# Fitting an antibody Fv to a Se/S carrier-like protein

This site mixes charged side chains, nonpolar patches and exposed backbone, so a binder must bury surface while compensating the polar groups it takes out of water. The target is a putative Se/S carrier protein-like domain-containing protein from Eubacteriales.

Target sequence: MERKYMKDNYYIAVFQSRNHSVQLYQYLSRQKYTQYELISTPCRIKAGCSYSIKFTDIKDYDLLKNIADKSNKNIYALYEVTRQNGKRVLNKLDI

Starting Fv: VH: EVQLVQSGAEVKKPGSSVKVSCKASGYTFTDYLMHWVRQAPGQGLEWIGEIDPEDGDTNYNQKFKDRATLTVDKSTSTAYMELSSLRSEDTAVYYCARWGDTDDDYSVFDIWGQGTLVTVSS VL: DIQMTQSPSSVSASVGDRVTITCKASQGVSSQLAWYQQKPGKSPKLLIYADGNRASGVPSRFSDSGSGTDFTLTISSLQPEDFATYFCQQNLILPFTFGGGTKVEIK

Predicted complex (target, then binder):
């Protein structure tokens, strides 16, 4: 049976400022940290925050948080994303 | 059906102001950012700004910051763009566009208004 | 501001031709680039967004390639309904900025 979609959970780090998420992502990309992707923040979380950082392994959160803290680009929230009946389900995690 | 319906064409004199409306229907107005974009005749598109209809928070293109004002009326699901101190180079079609989610972790301008022609002439 | 430079400004081609339109960003935009089709008197219509995703209902003859600063829209076999102007847009950094457009004319 062919798998046509992501089957695993992933995580998104949501930032207070659009500029923070984009600037942090650009830094991560320049440093060749390929485990991080820039995605749009789901509108139901925060319509005013345009982008978030996606990663698939929760262990990558510690590195992301350390870099974010050093550059004063505070992470506003962390969510685990799963799918139930084809819909994204967002579970807020402690940060 | 999700729709954005804009107010009709306007003819304005230099130095005056224009207020273009954009009425949303078919979706929860406060769940999505509303953006404004313009297109001068024969030219490309230029982003004016965005507004969060839930709390009225805005971001403007610096080019328009002193002249553009974006507002919403939640009770009528209507967004407004006002541009003051009009000049002839402000002659353009003005669009509202919804910033909506795709199924694959991205957002796009998924719904556009039909456009409002604003002509600025002496 | 990120300047988007689009070329060519126009192209005249026959039905069935392969048409290539390029878009260059003055800074890296990652995969945060969209392509729009606009017909005279109409609003822009989204064709392609981030990482080459086609919008719903867009034919497979439309594709893009590239990342970072250099992007290419390809129409693999031009059809009569593809007469339009095409714009690229970066949506990574505010203000969002658009290419100047490429008018595609059918011979």
């Amino acid at each position: 049976m062919e798998r046509k979609y992501m089957k695993d959970n992933y995580y998104i780090a949501v930032f207070q400022s659009r500029n923070h998420s984009v600037q942090l992502y650009q830094y991560l990309s320049r440093q060749k940290y390929t485990q991080y992707e820039l995605i749009s923040t789901p509108c139901r979380i925060k319509a005013g925050c345009s982008y978030s950082i996606k990663f698939t392994d929760i262990k990558d959160y510690d590195l992301l948080k350390n870099i974010a803290d050093k550059s004063n680009k505070n992470i506003y929230a962390l969510y685990e994303v799963t799918r139930q009946n084809g819909k994204r389900v967002l579970n807020k995690l402690d940060i | 059906e999700v729709q954005l319906v804009q107010s009709g064409a306007e003819v304005k004199k230099p130095g005056s102001s224009v207020k273009v409306s954009c009425k949303a229907s078919g979706y929860t107005f406060t769940d999505y950012l509303m953006h404004w974009v313009r297109q001068a005749p024969g030219q490309g598109l230029e982003w004016i700004g965005e507004i969060d209809p839930e709390d009225g928070d805005t971001n403007y293109n610096q080019k328009f910051k002193d002249r553009a004002t974006l507002t919403v009326d939640k009770s009528t699901s209507t967004a407004y763009m006002e541009l003051s101190s009009l000049r002839s180079e402000d002659t353009a079609v003005y669009y509202c566009a919804r910033w909506g989610d795709t199924d694959d972790d991205y957002s796009v301008f998924d719904i556009w208004g039909q456009g409002t022609l604003v002509t600025v002439s002496s | 501001d990120i300047q988007m430079t689009q070329s060519p400004s126009s192209v005249s081609a026959s039905v069935g031709d392969r048409v290539t339109i390029t878009c260059k960003a003055s800074q890296g935009v990652s995969s945060q680039l969209a392509w729009y089709q606009q017909k005279p008197g109409k609003s822009p219509k989204l064709l392609i967004y981030a990482d080459g995703n086609r919008a719903s209902g867009v034919p497979s003859r439309f594709s893009d390639s590239g990342s970072g600063t250099d992007f290419t829209l390809t129409i693999s076999s031009l059809q009569p309904e593809d007469f339009a102007t095409y714009f690229c847009q970066q949506n990574l950094i505010l203000p969002f900025t658009f290419g100047g457009g490429t008018k595609v004319e059918i011979k």

All structures and binding changes here are computed, not measured in the lab. Numbering is sequential along each chain. Binder residues are marked VH or VL, and unmarked residues belong to the target.

## The CDR loops around the site

The first design is VH D52T + VH Y106T + VL L94Y. VH D52 grazes A47, VH Y106 grazes S40, and VL L94 rests against R18. Judged against the start, its predicted hold on the target is looser. No reliable pose emerges, and the cause cannot be assigned to one mutation.

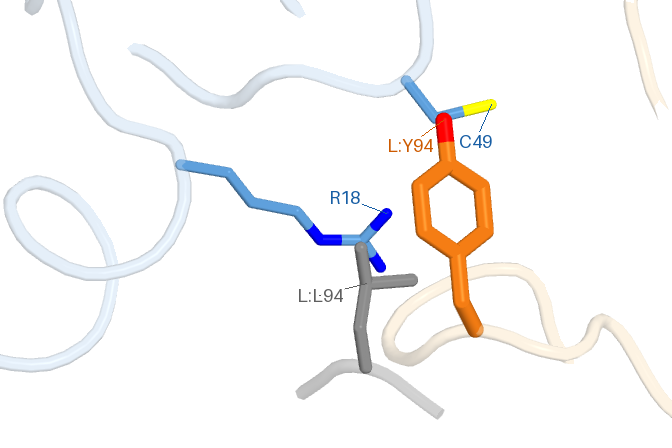
VL L94Y beside R18 and C49, with the old side chain gray, the new one orange and target residues blue. Throughout, dashed lines are the polar contacts of just the one model drawn; the text counts only contacts that most of the models share.

VH D101F replaces an aspartate that lies against C43 and hydrogen-bonds to its backbone. When it is introduced, modelled binding declines sharply. The pose is uncertain, plausibly because phenylalanine adds bulk and cannot keep that bond.

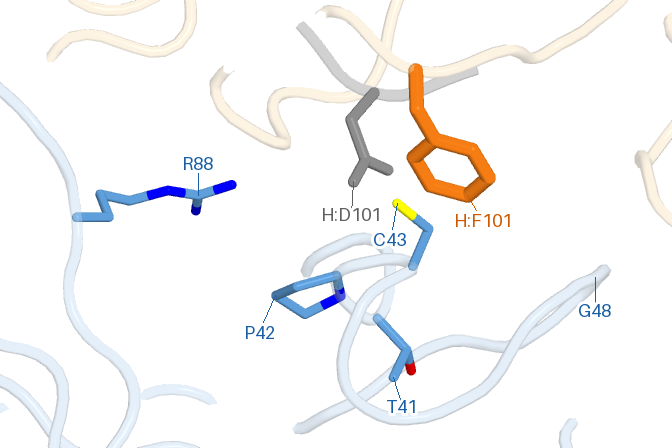
VH D101F near P42, C43 and R88.

VL S30I changes a serine that only brushes Y25. The variant is expected to gain affinity and becomes the running best. Isoleucine settles against Y25, probably burying more of this helix. The pose also shifts, bringing VH E50 and VH W99 onto C49 and VL L92 onto Y51.

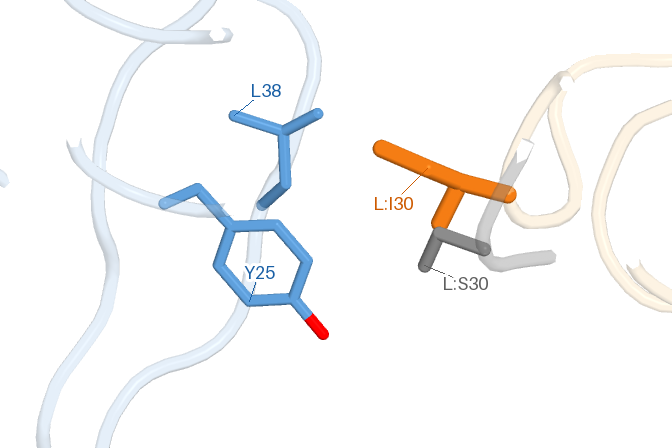
VL S30I with Y25 and L38.

VH W99V + VH D101V + VL I30W alters residues touching C49, C43 and Y25, respectively. VH D101 now also meets P42 and forms a salt bridge with R88. The combination appears to impair predicted binding severely. No dependable pose results; losing the aspartate's polar bonds is one possible cause.

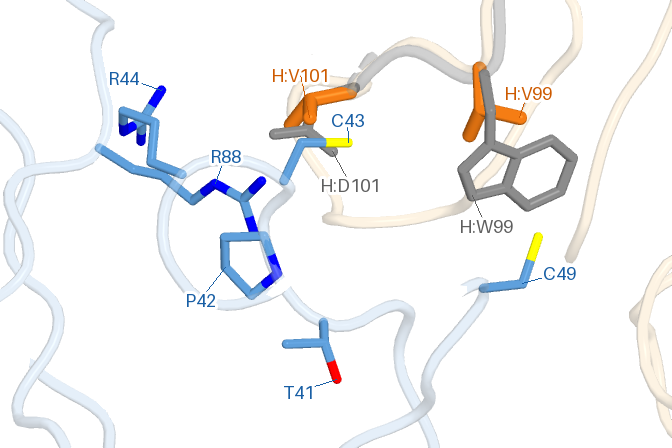
VH W99V + VH D101V, overlaid on the earlier pose, near C43, C49 and R88.

## The target loop at A47 to C49

In VH L33I + VH E50S + VH Y106K, the original leucine covers G48 and C49, the glutamate touches C49, and the tyrosine skims L38 and S40. This set is a large setback for computed binding. Isoleucine keeps its partners and lysine pairs with E37, but VH S50 and VL F96 are off C49. VL D51 also approaches E37, so repulsion may offset the new salt bridge.

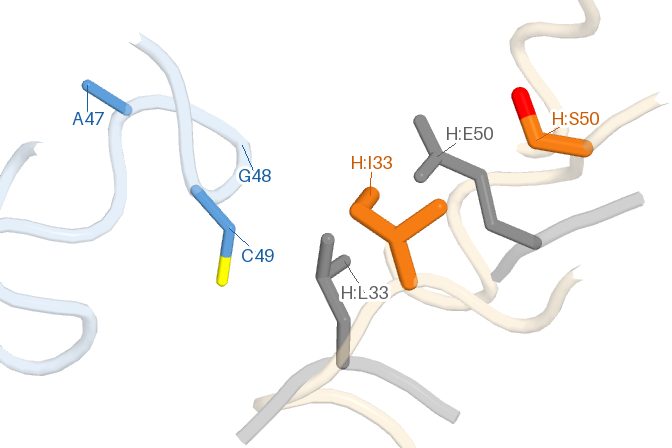
VH L33I + VH E50S beside A47, G48 and C49.

VH Y32N + VL F96I replaces aromatic rings lying against C43 and C49, respectively. The variant shows better predicted binding, and both mutations carry forward. Asparagine hardly reaches C43, isoleucine has no stable contact, and VH E50 leaves C49, so local contacts do not explain the gain. VL I30 now reaches Q26 and L38, which may reflect better seating.

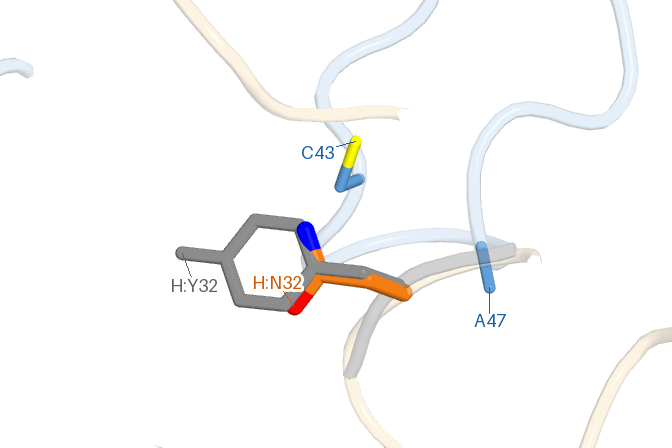
VH Y32N near C43 and A47.

Next is VH L33Y + VH D101S + VH D104E. VH L33 sits on A47 and G48, VH D101 engages P42, C43 and R88, and VH D104 brushes R83 and R88. Against the running best, the modelled hold is much looser. Tyrosine bonds to the G48 backbone and glutamate pairs with R83, but serine makes no lasting contact. VH D103 also loses R83, and VH D105 loses Y10. The disrupted CDR-H3 network probably outweighs the additions.

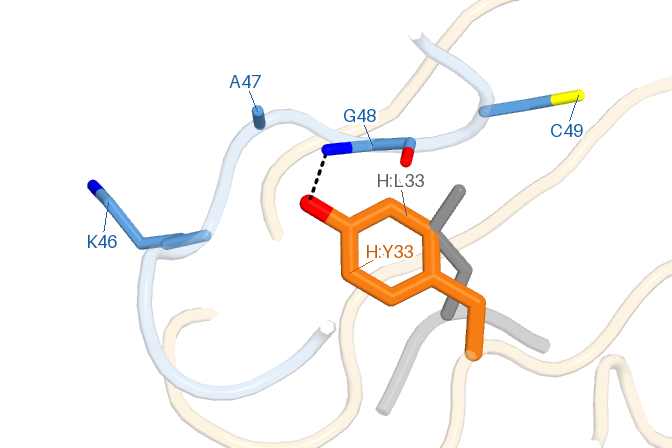
VH L33Y along the loop from K46 to C49.

## CDR-H3 and the strand at L38 to S40

VH Y106P replaces a tyrosine in only glancing contact with L38, I39 and S40. With proline in the running best, predicted binding declines steeply. The complex has no trustworthy pose. Proline restricts the backbone and lacks an amide hydrogen, so it may distort the stretch where VH D105 and VH S107 bond to S40.

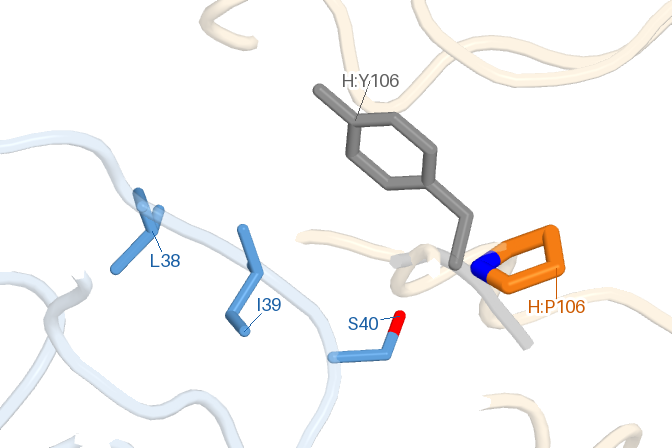
VH Y106P, overlaid on the earlier pose, beside L38, I39 and S40.

VH G100W + VH D101Q + VH D105Q changes a glycine grazing C43 and two aspartates paired with R88. VH D101 also holds P42 and C43. VH D105 pairs with K54 too, touches I39, and hydrogen-bonds to Y10 and, backbone to backbone, S40. The variant is expected to lose much of its affinity. Its placement is unresolved; lost charge and added bulk could both contribute.

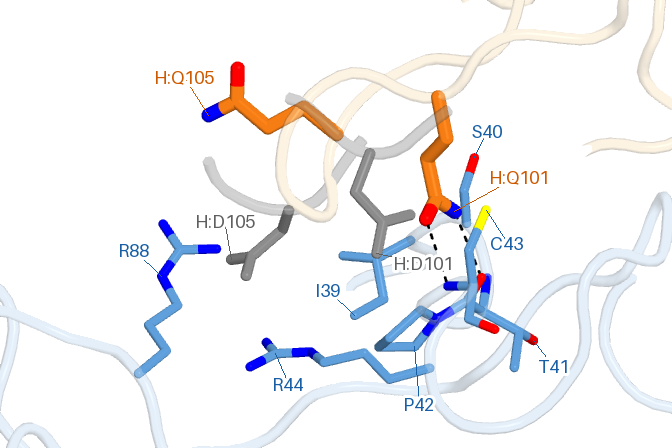
VH D101Q + VH D105Q near S40, C43 and R88.

VH D105T + VH Y106L + VL N91D changes the aspartate between K54 and R88, its lightly engaged neighbour, and an asparagine making backbone hydrogen bonds with R18 and Y51. Together they appear to impair modelled binding greatly. Without a credible pose, the missing VH carboxylate is only a suspect.

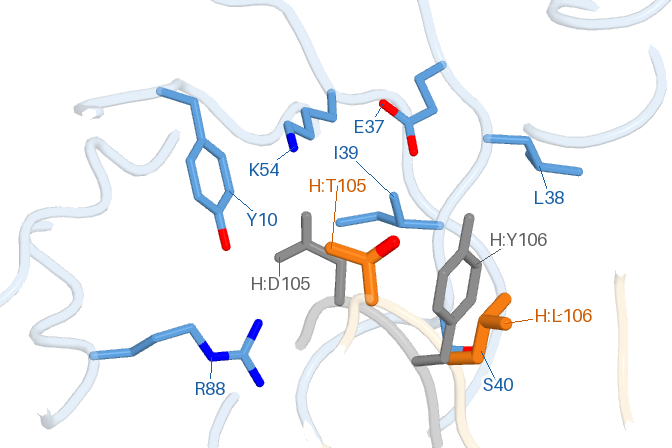
VH D105T + VH Y106L near Y10, S40, K54 and R88.

VH Y106A + VH S107M + VL N91P replaces the same tyrosine and asparagine, plus the serine bonded to S40. The set is a major setback for predicted binding. No clear pose forms, perhaps because backbone hydrogen bonding is disturbed in both CDR3 loops.

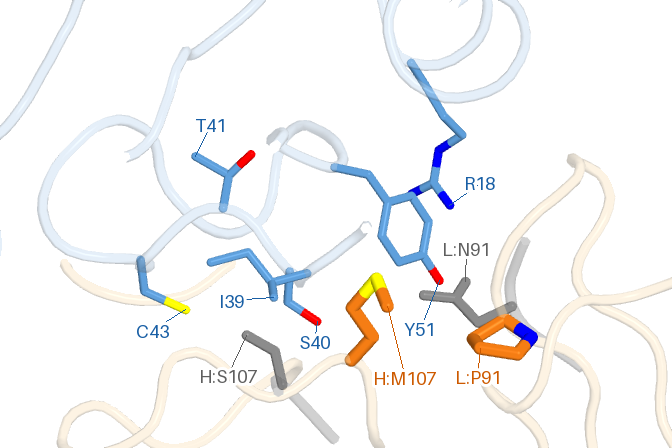
VH S107M + VL N91P, overlaid on the earlier pose, near R18, S40 and Y51.

VH D105N swaps the carboxylate paired with K54 and R88 for an amide of similar size. The variant shows poorer computed binding. Asparagine keeps the Y10 and S40 bonds and the I39 contact, and hydrogen-bonds to R88, but both salt bridges disappear. This suggests that the charge itself matters.

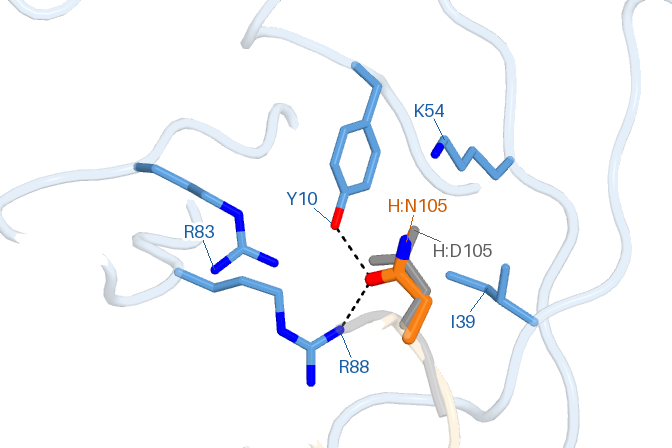
VH D105N among Y10, I39, K54 and R88.

## The helix face and the VH contacts

In VH L33N + VL I30F + VL L92I, the outgoing VH leucine touches A47 and G48. VL I30 contacts Y25, Q26 and L38, while VL L92 meets V22 and Y51. The predicted hold is firmer, making this the running best. Asparagine bonds to the A47 backbone, phenylalanine additionally reaches V22, and VL I92 keeps the same partners. VH H35 also meets C49, and VL Q32 bonds to the L38 backbone. Wider helix coverage and the new bonds may share the credit.

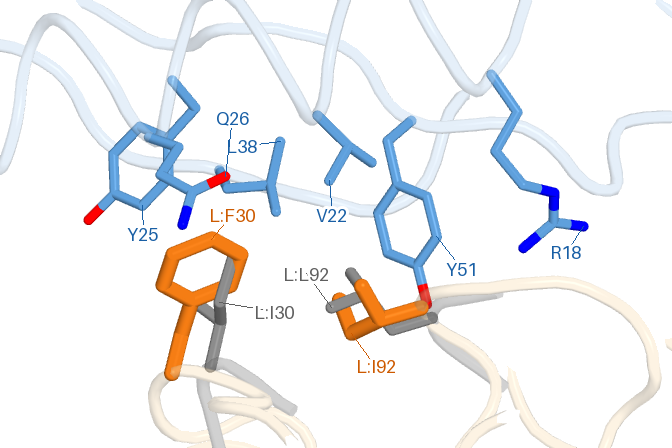
VL I30F + VL L92I with V22, Y25, Q26, L38 and Y51.

VH N33Y + VL I92R replaces the asparagine bonded to A47 and the isoleucine against V22 and Y51. When the pair is introduced, modelled binding falls sharply. The pose is unreliable. Arginine may suit the largely nonpolar patch poorly, and tyrosine may crowd the loop.

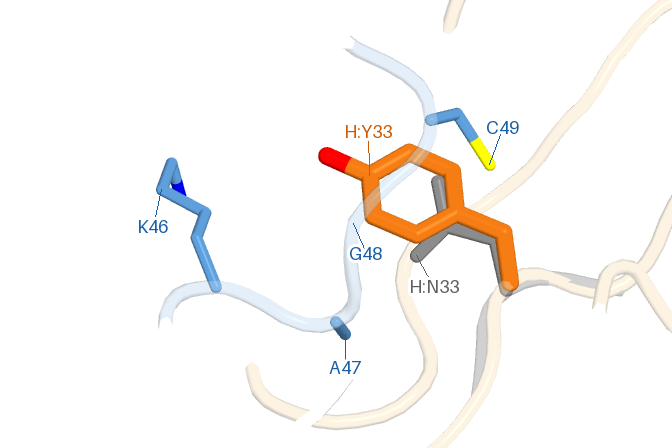
VH N33Y, overlaid on the earlier pose, beside K46 to C49.

VL L94E puts an acid where leucine leans on R18. The variant is expected to keep about the same affinity, and the running best stands. Glutamate retains the contact and adds a salt bridge to R18. Elsewhere, VH T30 and VH D31 gain backbone hydrogen bonds with K46, while VH N33 leaves A47 and VH H35 leaves C49. These changes may cancel.

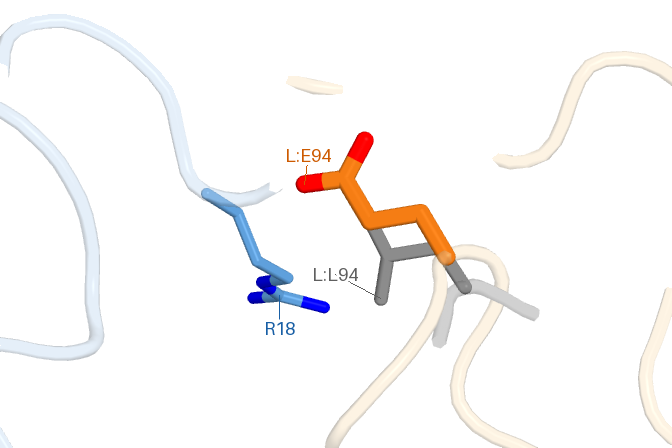
VL L94E next to R18.

VL F30S exchanges the ring spanning V22, Y25, Q26 and L38 for the starting serine. It appears to impair predicted binding. Serine merely skims Y25 and Q26, consistent with this patch favoring a larger nonpolar side chain.

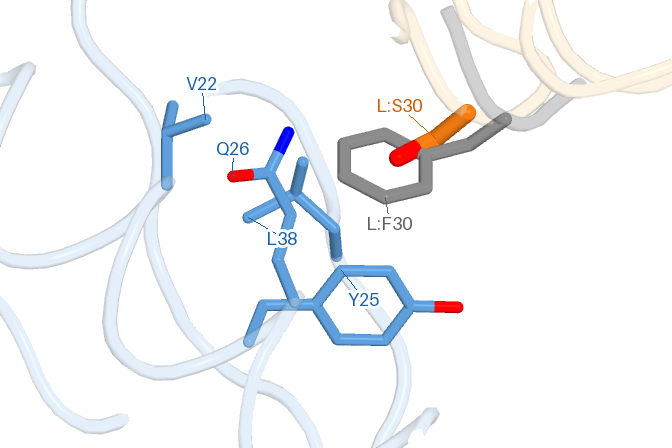
VL F30S facing V22, Y25, Q26 and L38.

VH D101I replaces the aspartate engaging P42, C43 and R88. In this binder it is a severe setback for computed binding. No convincing pose remains, probably because isoleucine offers neither a hydrogen-bonding side chain nor a charge.

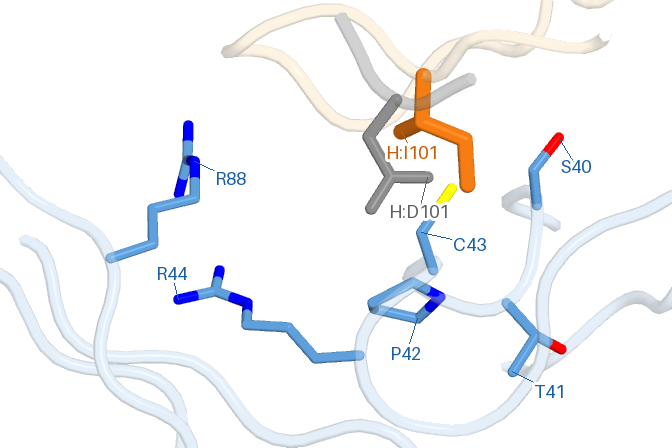
VH D101I near P42, C43 and R88.

## The interface as a whole

The best design carries VH Y32N + VH L33N + VL S30F + VL L92I + VL F96I. It is predicted to bind far better than the start, with a confidently modelled interface.

Final Fv: VH: EVQLVQSGAEVKKPGSSVKVSCKASGYTFTDNNMHWVRQAPGQGLEWIGEIDPEDGDTNYNQKFKDRATLTVDKSTSTAYMELSSLRSEDTAVYYCARWGDTDDDYSVFDIWGQGTLVTVSS VL: DIQMTQSPSSVSASVGDRVTITCKASQGVFSQLAWYQQKPGKSPKLLIYADGNRASGVPSRFSDSGSGTDFTLTISSLQPEDFATYFCQQNIILPITFGGGTKVEIK

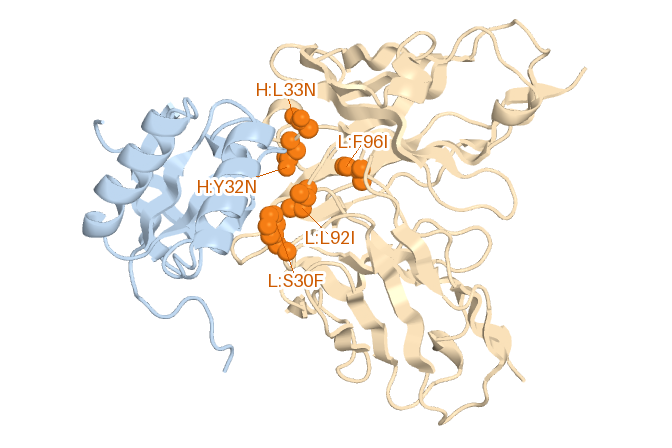
The final complex, with the target pale blue, the binder pale orange and side chains differing from the start as orange spheres.

The predictions favor an acidic CDR-H3, with aspartate at VH 101 for R88 and the C43 backbone, and at VH 105 for Y10, K54 and R88. On the helix, they favor a sizeable hydrophobic residue at VL 30, either isoleucine or phenylalanine. VL 94 accepts leucine or glutamate beside R18.

Support is less direct for residues changed only in combination: an aliphatic side chain at VL 92, tryptophan at VH 99 against C49, and the hydrogen-bonding VH N33, VH S107 and VL N91.

The predictions disfavor neutralizing either key aspartate, placing proline at VH 106, or shrinking VL 30 to serine. They also give no reason to trade existing contacts for an extra salt bridge.